# Redesigning a minibinder for a putative pre-16S rRNA nuclease

The target is a putative pre-16S rRNA nuclease from Chloroflexineae. Its binding site spans helices, strands and neighbouring loops, mixing hydrophobic side chains with polar and charged ones.

Target sequence: MNLTNEQTILGLDVGERRIGVAISDASARIAAPLTTIAAHPPERAIAQIARLVAERGVTRVVVGLPLTMRGEHGPQAVAVQRFADALAAALTCSVEMFDERLTSVAAEQMLRNLGLKPAKIKEQIDQVAASIILQDYLDAKAQREQRRGDS

The binder is a helical protein of 72 residues, which starts as: MSEEEIREEEARELRRLDFEFRIIVFVMGFDDVEEIRELYEAFKKFSLEEKKKILSLMKEAYRELEKFFRRQ

Predicted starting complex, target first:
């Protein structure tokens, strides 16, 4: 029986060199870091993501779109969108962009507050940033569902 | 500071602590998202002051364990 509220969602923080990966629980309520993969070559990165999607039963992939502070698409956002388009062509589940700003700053601040040394922060920052992106997405999704239920 | 501003600040702090908890649990070696969720459900119920104390103890424990294993 296919349960209607089981939704494992993958979150991606696509950087120039590395992609941070986060995953949700089966009820799509919390996000946690999962792994970091190399961004290049992009076809290998896409294959790795496709394997994660298949192995974990992922029903949606959320890609952080790094807008400028004014909410505009800069060169980084263009590159990320291009990657997401190629990813969507390779996957059978949906790929959704999610507006994100300052997540790398938030991730770094969090890891410093936990007492991690700079080298350890560098190892963890990408997947923690992906977890922030995914959690913000899940929270926004839950708020939309709450308002519909109140109608 | 108004009562509304105090409530908003407290809510932001609670969300920050809840997220920090999930991250420090991951950093300490719990890497299964379903396990993290179960631990978080217990943590979520604590008061602001209790959450601060728990996180402070977890950070101290992590730092001490890191020192212990690095002395190799």
């Amino acid at each position: 029986m296919n349960l209607t509220n089981e939704q494992t969602i993958l979150g991606l923080d696509v950087g120039e060199r590395r992609i941070g990966v986060a995953i949700s629980d089966a009820s799509a309520r919390i996000a946690a870091p999962l792994t970091t993969i190399a961004a290049h070559p992009p076809e290998r990165a896409i294959a790795q993501i496709a394997r994660l999607v298949a192995e974990r039963g992922v029903t949606r992939v959320v890609v952080g779109l790094p807008l400028t502070m004014r909410g505009e698409h800069g060169p980084q956002a263009v590159a990320v969108q291009r990657f997401a388009d190629a990813l969507a062509a390779a996957l059978t589940c949906s790929v959704e962009m999610f507006d994100e700003r300052l997540t790398s700053v938030a991730a770094e601040q969090m890891l410093r507050n936990l007492g991690l040394k700079p080298a350890k922060i560098k190892e963890q920052i990408d997947q923690v940033a992906a977890s922030i992106i995914l959690q913000d997405y899940l929270d926004a999704k839950a708020q939309r569902e709450q308002r519909r239920g109140d109608s | 500071m108004s009562e509304e501003e105090i409530r908003e600040e407290e809510a932001r702090e609670l969300r920050r602590l809840d997220f920090e908890f999930r991250i420090i649990v991951f950093v300490m070696g719990f890497d299964d998202v379903e396990e993290i969720r179960e631990l978080y459900e217990a943590f979520k119920k604590f008061s602001l002051e209790e959450k601060k104390k728990i996180l402070s103890l977890m950070k101290e424990a992590y730092r001490e364990l890191e020192k212990f294993f690095r002395r190799q």

All structures and binding changes here are a computer model's predictions about each variant's interface, not measurements. Each candidate makes replacements in the incumbent, the best design so far, and is compared with it.

## I23M

What happens when the binder's I23, on helix 1, becomes methionine? The replacement is predicted to be harmless. I23 rests against the target's P33, M110, L114 and V128. Methionine trades L114 for S131, and the binder's F26 picks up the target's Q124. A flexible hydrophobic chain seems to serve about as well as a branched one, and the starting design stays the incumbent.

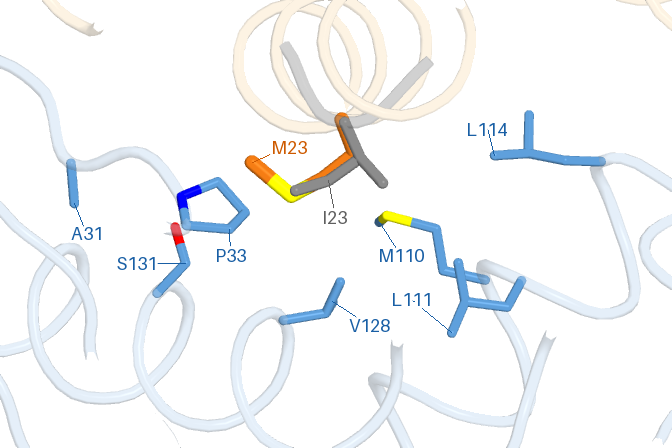
I23M beside the target's P33, M110, V128 and S131, with the old side chain gray, the new one orange and target residues blue. Each close-up shows one of several predicted models, with close polar atoms joined by dashes; some don't hold up in repeat predictions, and the text doesn't count them.

## I23Y

How does tyrosine fare at the same position? I23Y is predicted to be very harmful. The binder can no longer be placed reliably on the target, so there are no new contacts to inspect. A rigid ring with a polar tip may be too bulky for the space between the target's P33, M110 and V128.

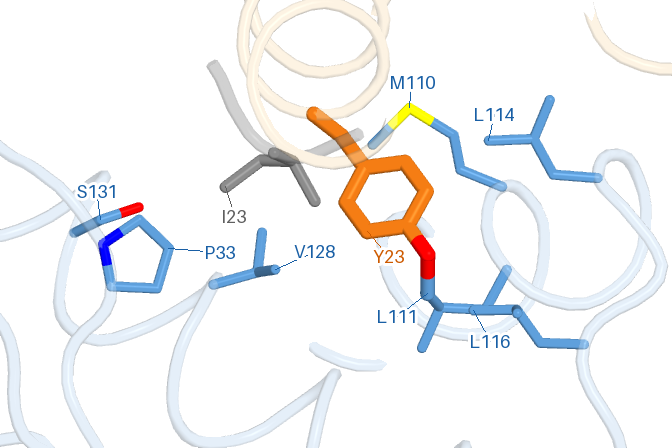
I23Y among the target's P33, M110, L114 and V128.

## I23N

And what about asparagine? I23N is predicted to be severely harmful, again leaving the binding arrangement uncertain. Asparagine is close to isoleucine in size, so polarity is the likelier problem: its amide would give up water for largely hydrophobic surroundings. The binder keeps I23.

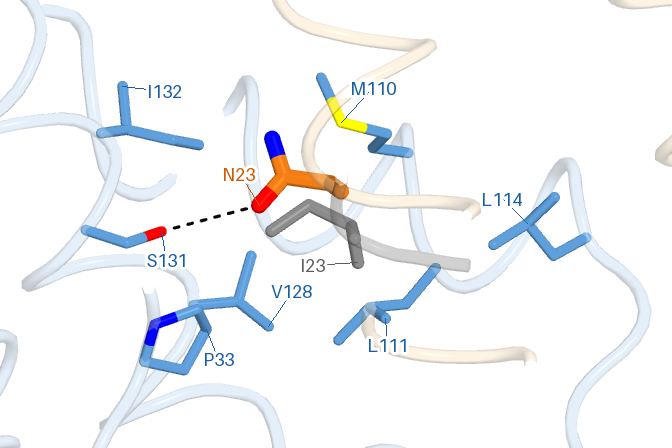
I23N with the target's P33, M110, V128 and I132.

## E34F

What does phenylalanine do in place of the binder's E34, on helix 2? The prediction is that E34F is very harmful. Glutamate lies against the target's D25, despite their shared negative charge, and hydrogen bonds to the backbone of the target's A26. The candidate has no dependable modelled position. Phenylalanine cannot make that bond, which may matter more than relieving the repulsion.

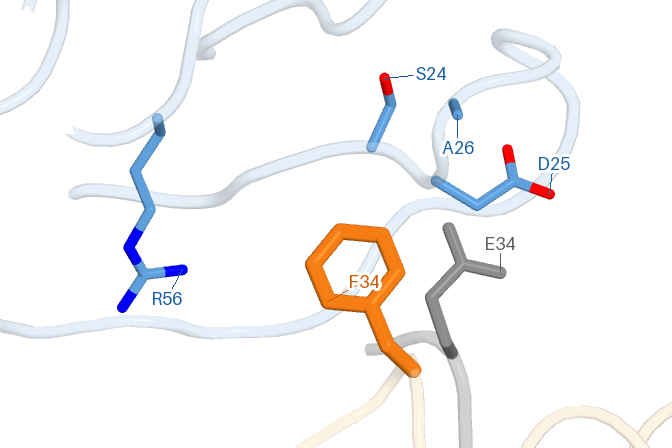
E34F near the target's S24, D25 and A26.

## R22L

Does it matter if the binder's R22, on helix 1, becomes leucine? R22L is predicted to be harmless, with no real gain. Arginine touches the target's I30 and hydrogen bonds to its Q135, while leucine touches both without the bond.

The binder also shifts. Its F19 leaves the target's M110 and S131 for D136, its I23 swaps the target's P33 for I132, and its F26 reaches the target's A32. These changes may roughly cancel, and the incumbent stands.

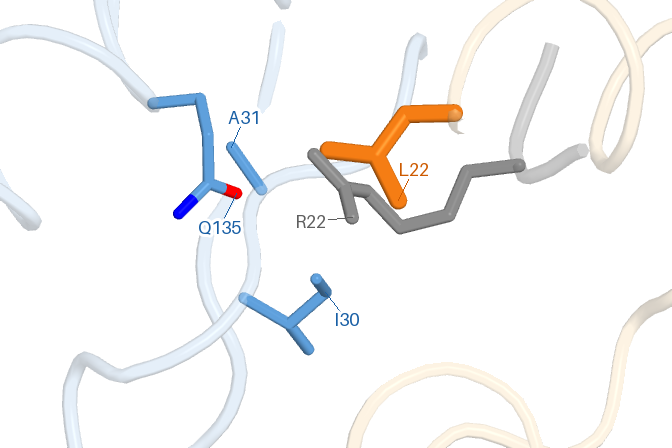
R22L next to the target's I30, A31 and Q135.

## E20P

What follows from putting proline at the binder's E20? E20P is predicted to be harmful. Glutamate leans on the target's M110, and with proline the complex becomes uncertain. Proline lacks the backbone hydrogen that a helix needs, so it plausibly distorts helix 1 beside the binder's F19 and I23.

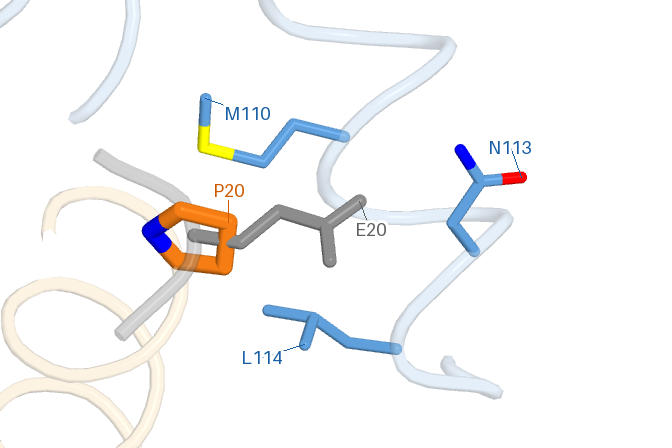
E20P facing the target's M110, N113 and L114.

## R16A and V33K

How does the binder respond to R16A on helix 1 with V33K on helix 2? Together they are predicted to be very harmful. R16 has no consistent target contact, whereas V33 nestles among the target's I23, S24, D25, I30 and A32. No reliable arrangement emerges afterwards. Crowding a long, charged lysine into that spot is the likelier cause, though neither replacement is tested alone.

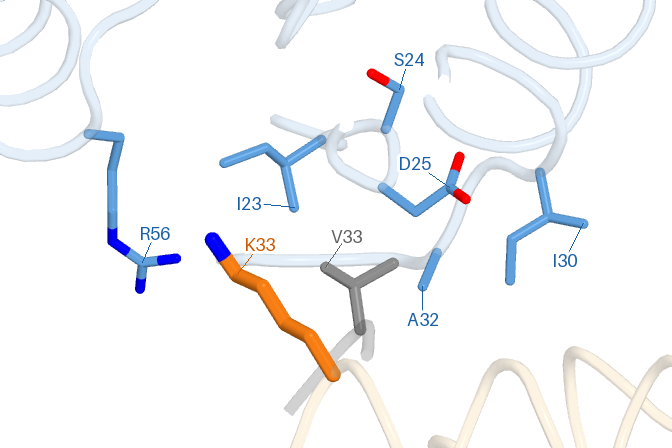
V33K laid onto the earlier design's pose, among the target's I23, S24, D25, I30 and A32.

## F26W and Y40W

What if the binder's F26 and Y40 both become tryptophan? This pair is predicted to be helpful, and it becomes the incumbent. On helix 1, W26 keeps phenylalanine's contacts with the target's P33 and Q127 and adds Q124 and V128. On helix 2, W40 covers the target's I30 as tyrosine does. The binder's E20 loses touch with the target's M110.

The broader ring at position 26 probably covers more of the target's surface, but the credit cannot be divided between the replacements.

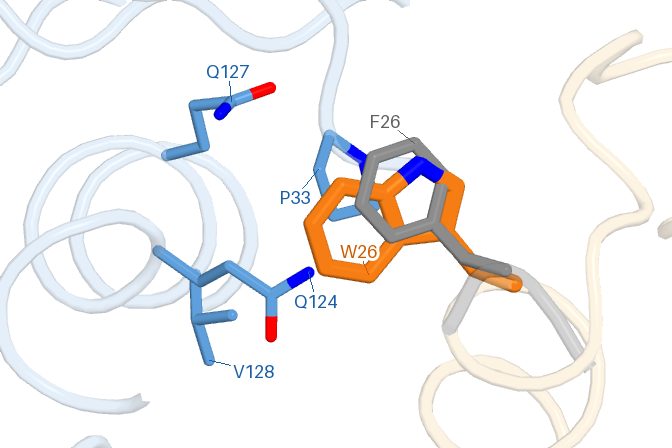
F26W against the target's P33, Q124, Q127 and V128.

## V33I and R37E

What is the effect of V33I and R37E, both on the binder's helix 2? The combination is predicted to be severely harmful. In the incumbent, V33 fits against the target's strands and loop, and R37 forms a salt bridge with the target's D25. The candidate cannot be positioned with confidence. Glutamate would turn that attraction into repulsion, and isoleucine's extra carbon may also crowd its surroundings.

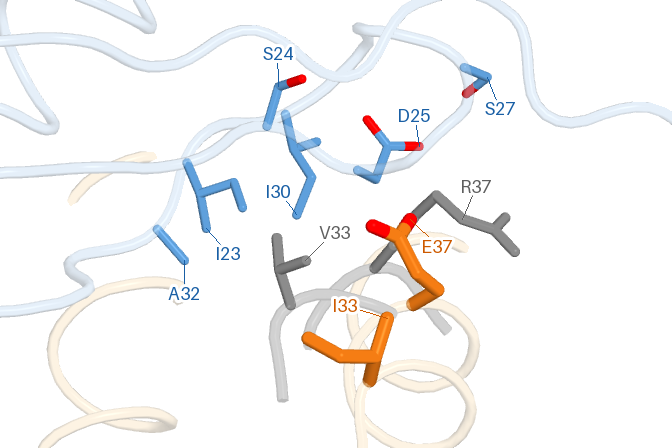
V33I and R37E laid onto the earlier design's pose, near the target's D25, S27, I30 and A32.

## I24D and R37N

Where do I24D on helix 1 and R37N on helix 2 leave the binder? They are predicted to be very harmful. D24 still meets the target's L114, but now sets a charge against a hydrophobic side chain. N37 keeps the target's I30 and loses the D25 salt bridge.

Nearby, the binder's V33 and E34 lose the target's I23 and D25 respectively, although its Y62 gains L114. Either replacement could account for the decline.

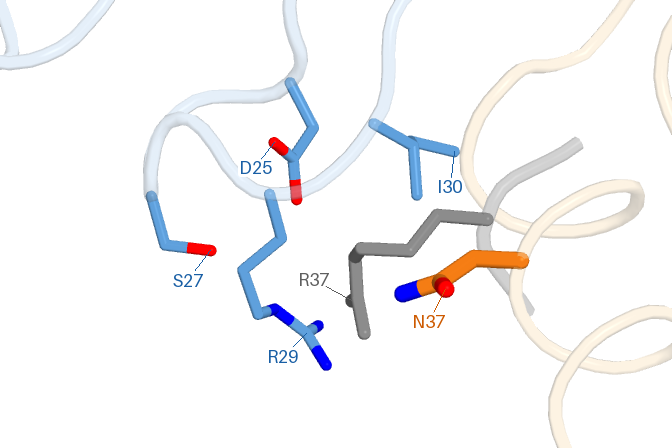
R37N beside the target's D25, S27, R29 and I30.

## R37K

How does lysine compare with arginine at the binder's position 37? R37K is predicted to be helpful and joins the tryptophans in the incumbent. Lysine preserves the salt bridge to the target's D25 and the contact with I30, and adds a hydrogen bond to S27. On helix 3, the binder's R63 now reaches the target's L114. The more compact positive group may simply fit this loop better.

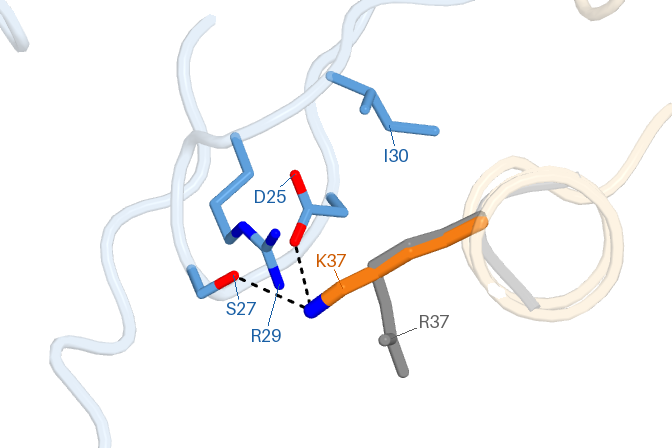
R37K with the target's D25, S27, R29 and I30.

## E34Q and K37R

What happens if the binder takes E34Q while K37R restores arginine? The candidate is predicted to be harmful. Q34 only grazes the target's D25 and A26, without glutamate's backbone hydrogen bond, and the binder's V27 and R63 slip off the target's L114.

R37 makes the same contacts as lysine, including the bond to the target's S27, so that bond alone is unlikely to explain lysine's advantage. Both the reversal and the loosened position 34 may contribute.

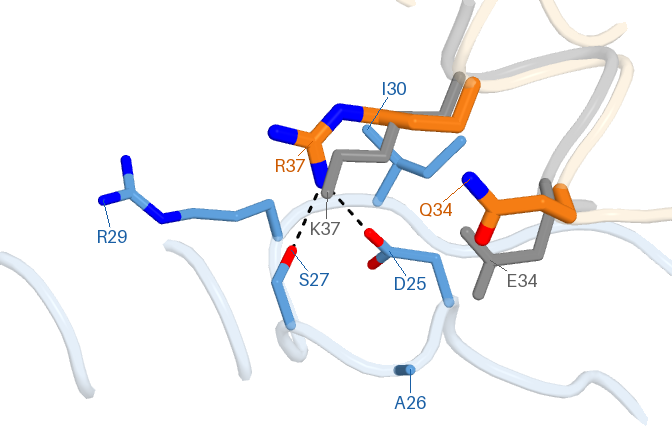
K37R and E34Q along the target's D25, A26, S27 and I30.

## W40R and R63F

How do W40R on helix 2 and R63F on helix 3 affect the binder? The predicted effect is very harmful. W40 lies across the target's R29 and I30 in the incumbent, while arginine keeps only I30. R63 touches the target's L114 and hydrogen bonds to the backbone of N113, while phenylalanine meets G115 instead.

Other contacts rearrange, with the binder's V27 moving from the target's L114 to L116. Losing the broad ring, the hydrogen bond or both could be responsible.

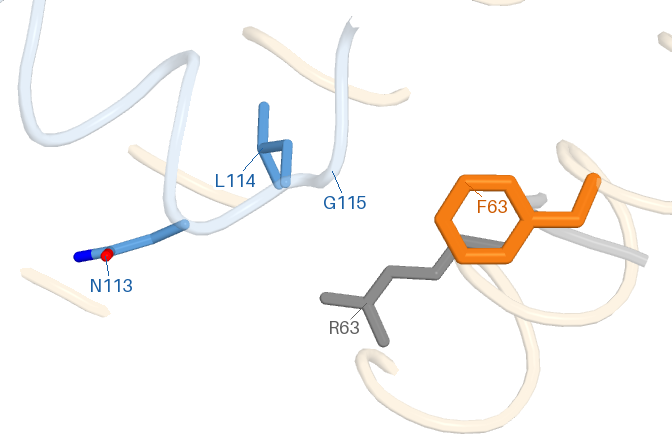
R63F near the target's N113, L114 and G115.

## E34K and K59I

What comes of pairing E34K with K59I in the binder? These replacements are predicted to be severely harmful. Beforehand, E34 bonds to the backbone of the target's A26, and K59, on helix 3, rests on the target's L114. Afterwards there is no trustworthy arrangement. Lysine might seem a natural partner for the target's D25, but it cannot accept a hydrogen bond as glutamate can. K59I may share the blame.

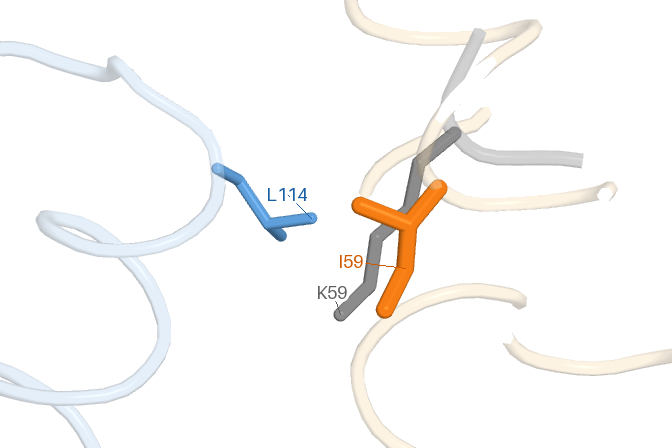
K59I beside the target's L114.

## R22T

What does threonine do at the binder's position 22? R22T is predicted to be helpful and is carried into the incumbent. Arginine's packing against the target's I30 and its hydrogen bond to Q135 give way to faint contact with I30 and A31. The contacts do not explain the gain. Since leucine makes little difference in an earlier background, a smaller side chain may let neighbouring residues settle better.

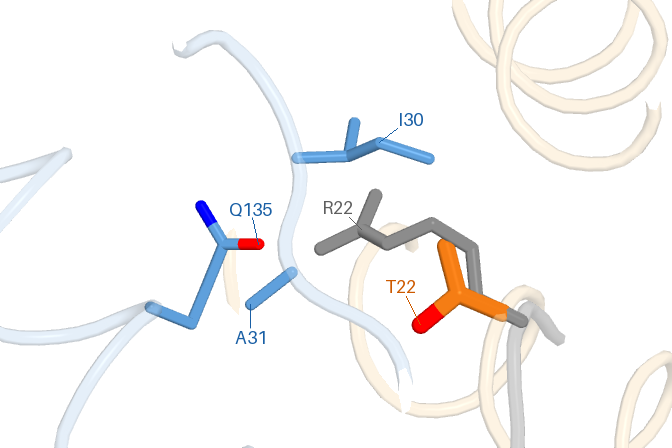
R22T by the target's I30, A31 and Q135.

## K37S and R63D

How does the binder fare with K37S and R63D? The pair is predicted to be harmful. S37 still touches the target's I30 and hydrogen bonds to D25, but the salt bridge and the S27 bond are gone. D63 lets go of the target's N113 and L114, and the binder's V27 also loses L114. Weaker anchoring at either part of the target's site could explain the result.

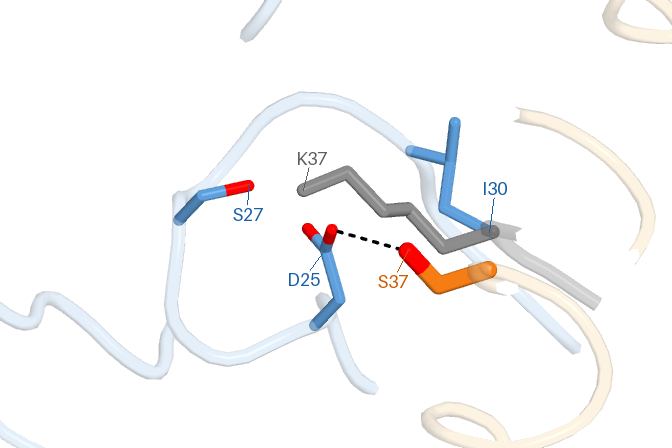
K37S with the target's D25, S27 and I30.

## I23M in the current incumbent

What does I23M do now that the binder around it has changed? It is again predicted to be harmless. Methionine keeps isoleucine's contacts with the target's P33, M110 and V128 and adds S131. The extra contact brings no clear advantage, so the incumbent retains isoleucine.

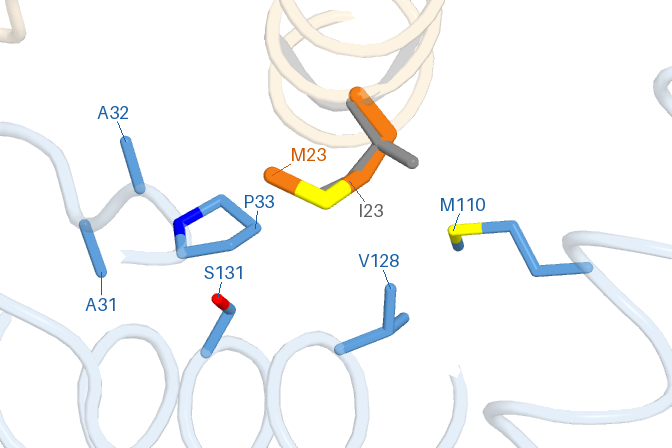
I23M among the target's P33, M110, V128 and S131.

## The design with R22T, F26W, R37K and Y40W

The best design overall carries these four replacements. It is predicted to bind far better than the starting design, with a confidently modelled interface.

Its sequence is: MSEEEIREEEARELRRLDFEFTIIVWVMGFDDVEEIKELWEAFKKFSLEEKKKILSLMKEAYRELEKFFRRQ

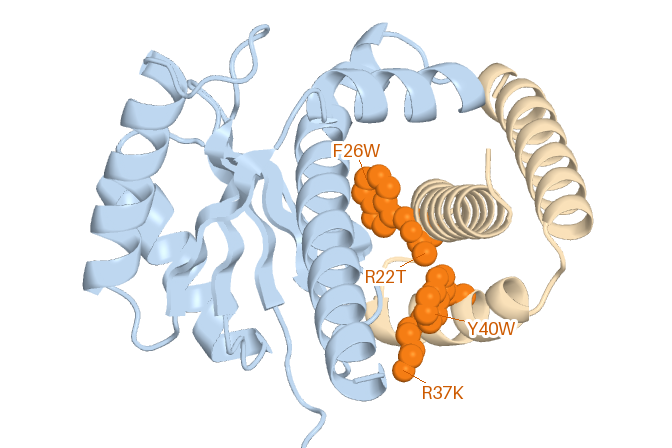
The whole final complex, with the target pale blue, the binder pale orange and the side chains that differ from the start as orange spheres.

## What this target wants from a binder

The predictions favor a hydrophobic face on binder helix 1, where F19, I23, I24, W26 and V27 cover the target's P33 and the helical surface around M110, L114 and V128. Position 23 suits isoleucine or methionine, but not tyrosine or asparagine. Threonine is preferred to arginine at position 22, and proline is best avoided at position 20.

On helix 2, they favor valine at 33, glutamate at 34 to bond with the target's A26 backbone, and lysine at 37 to pair with its D25. Tryptophans at binder positions 26 and 40 are favored as a pair. On helix 3, K59 and R63 lie against the target's L114, although their importance, like that of I24 and V33, is inferred only from paired replacements.

The predictions argue against putting charges into hydrophobic contacts or giving up the positive charge at position 37. They also caution against removing an apparent charge clash on sight: every candidate that replaces the binder's E34 is predicted to bind less well.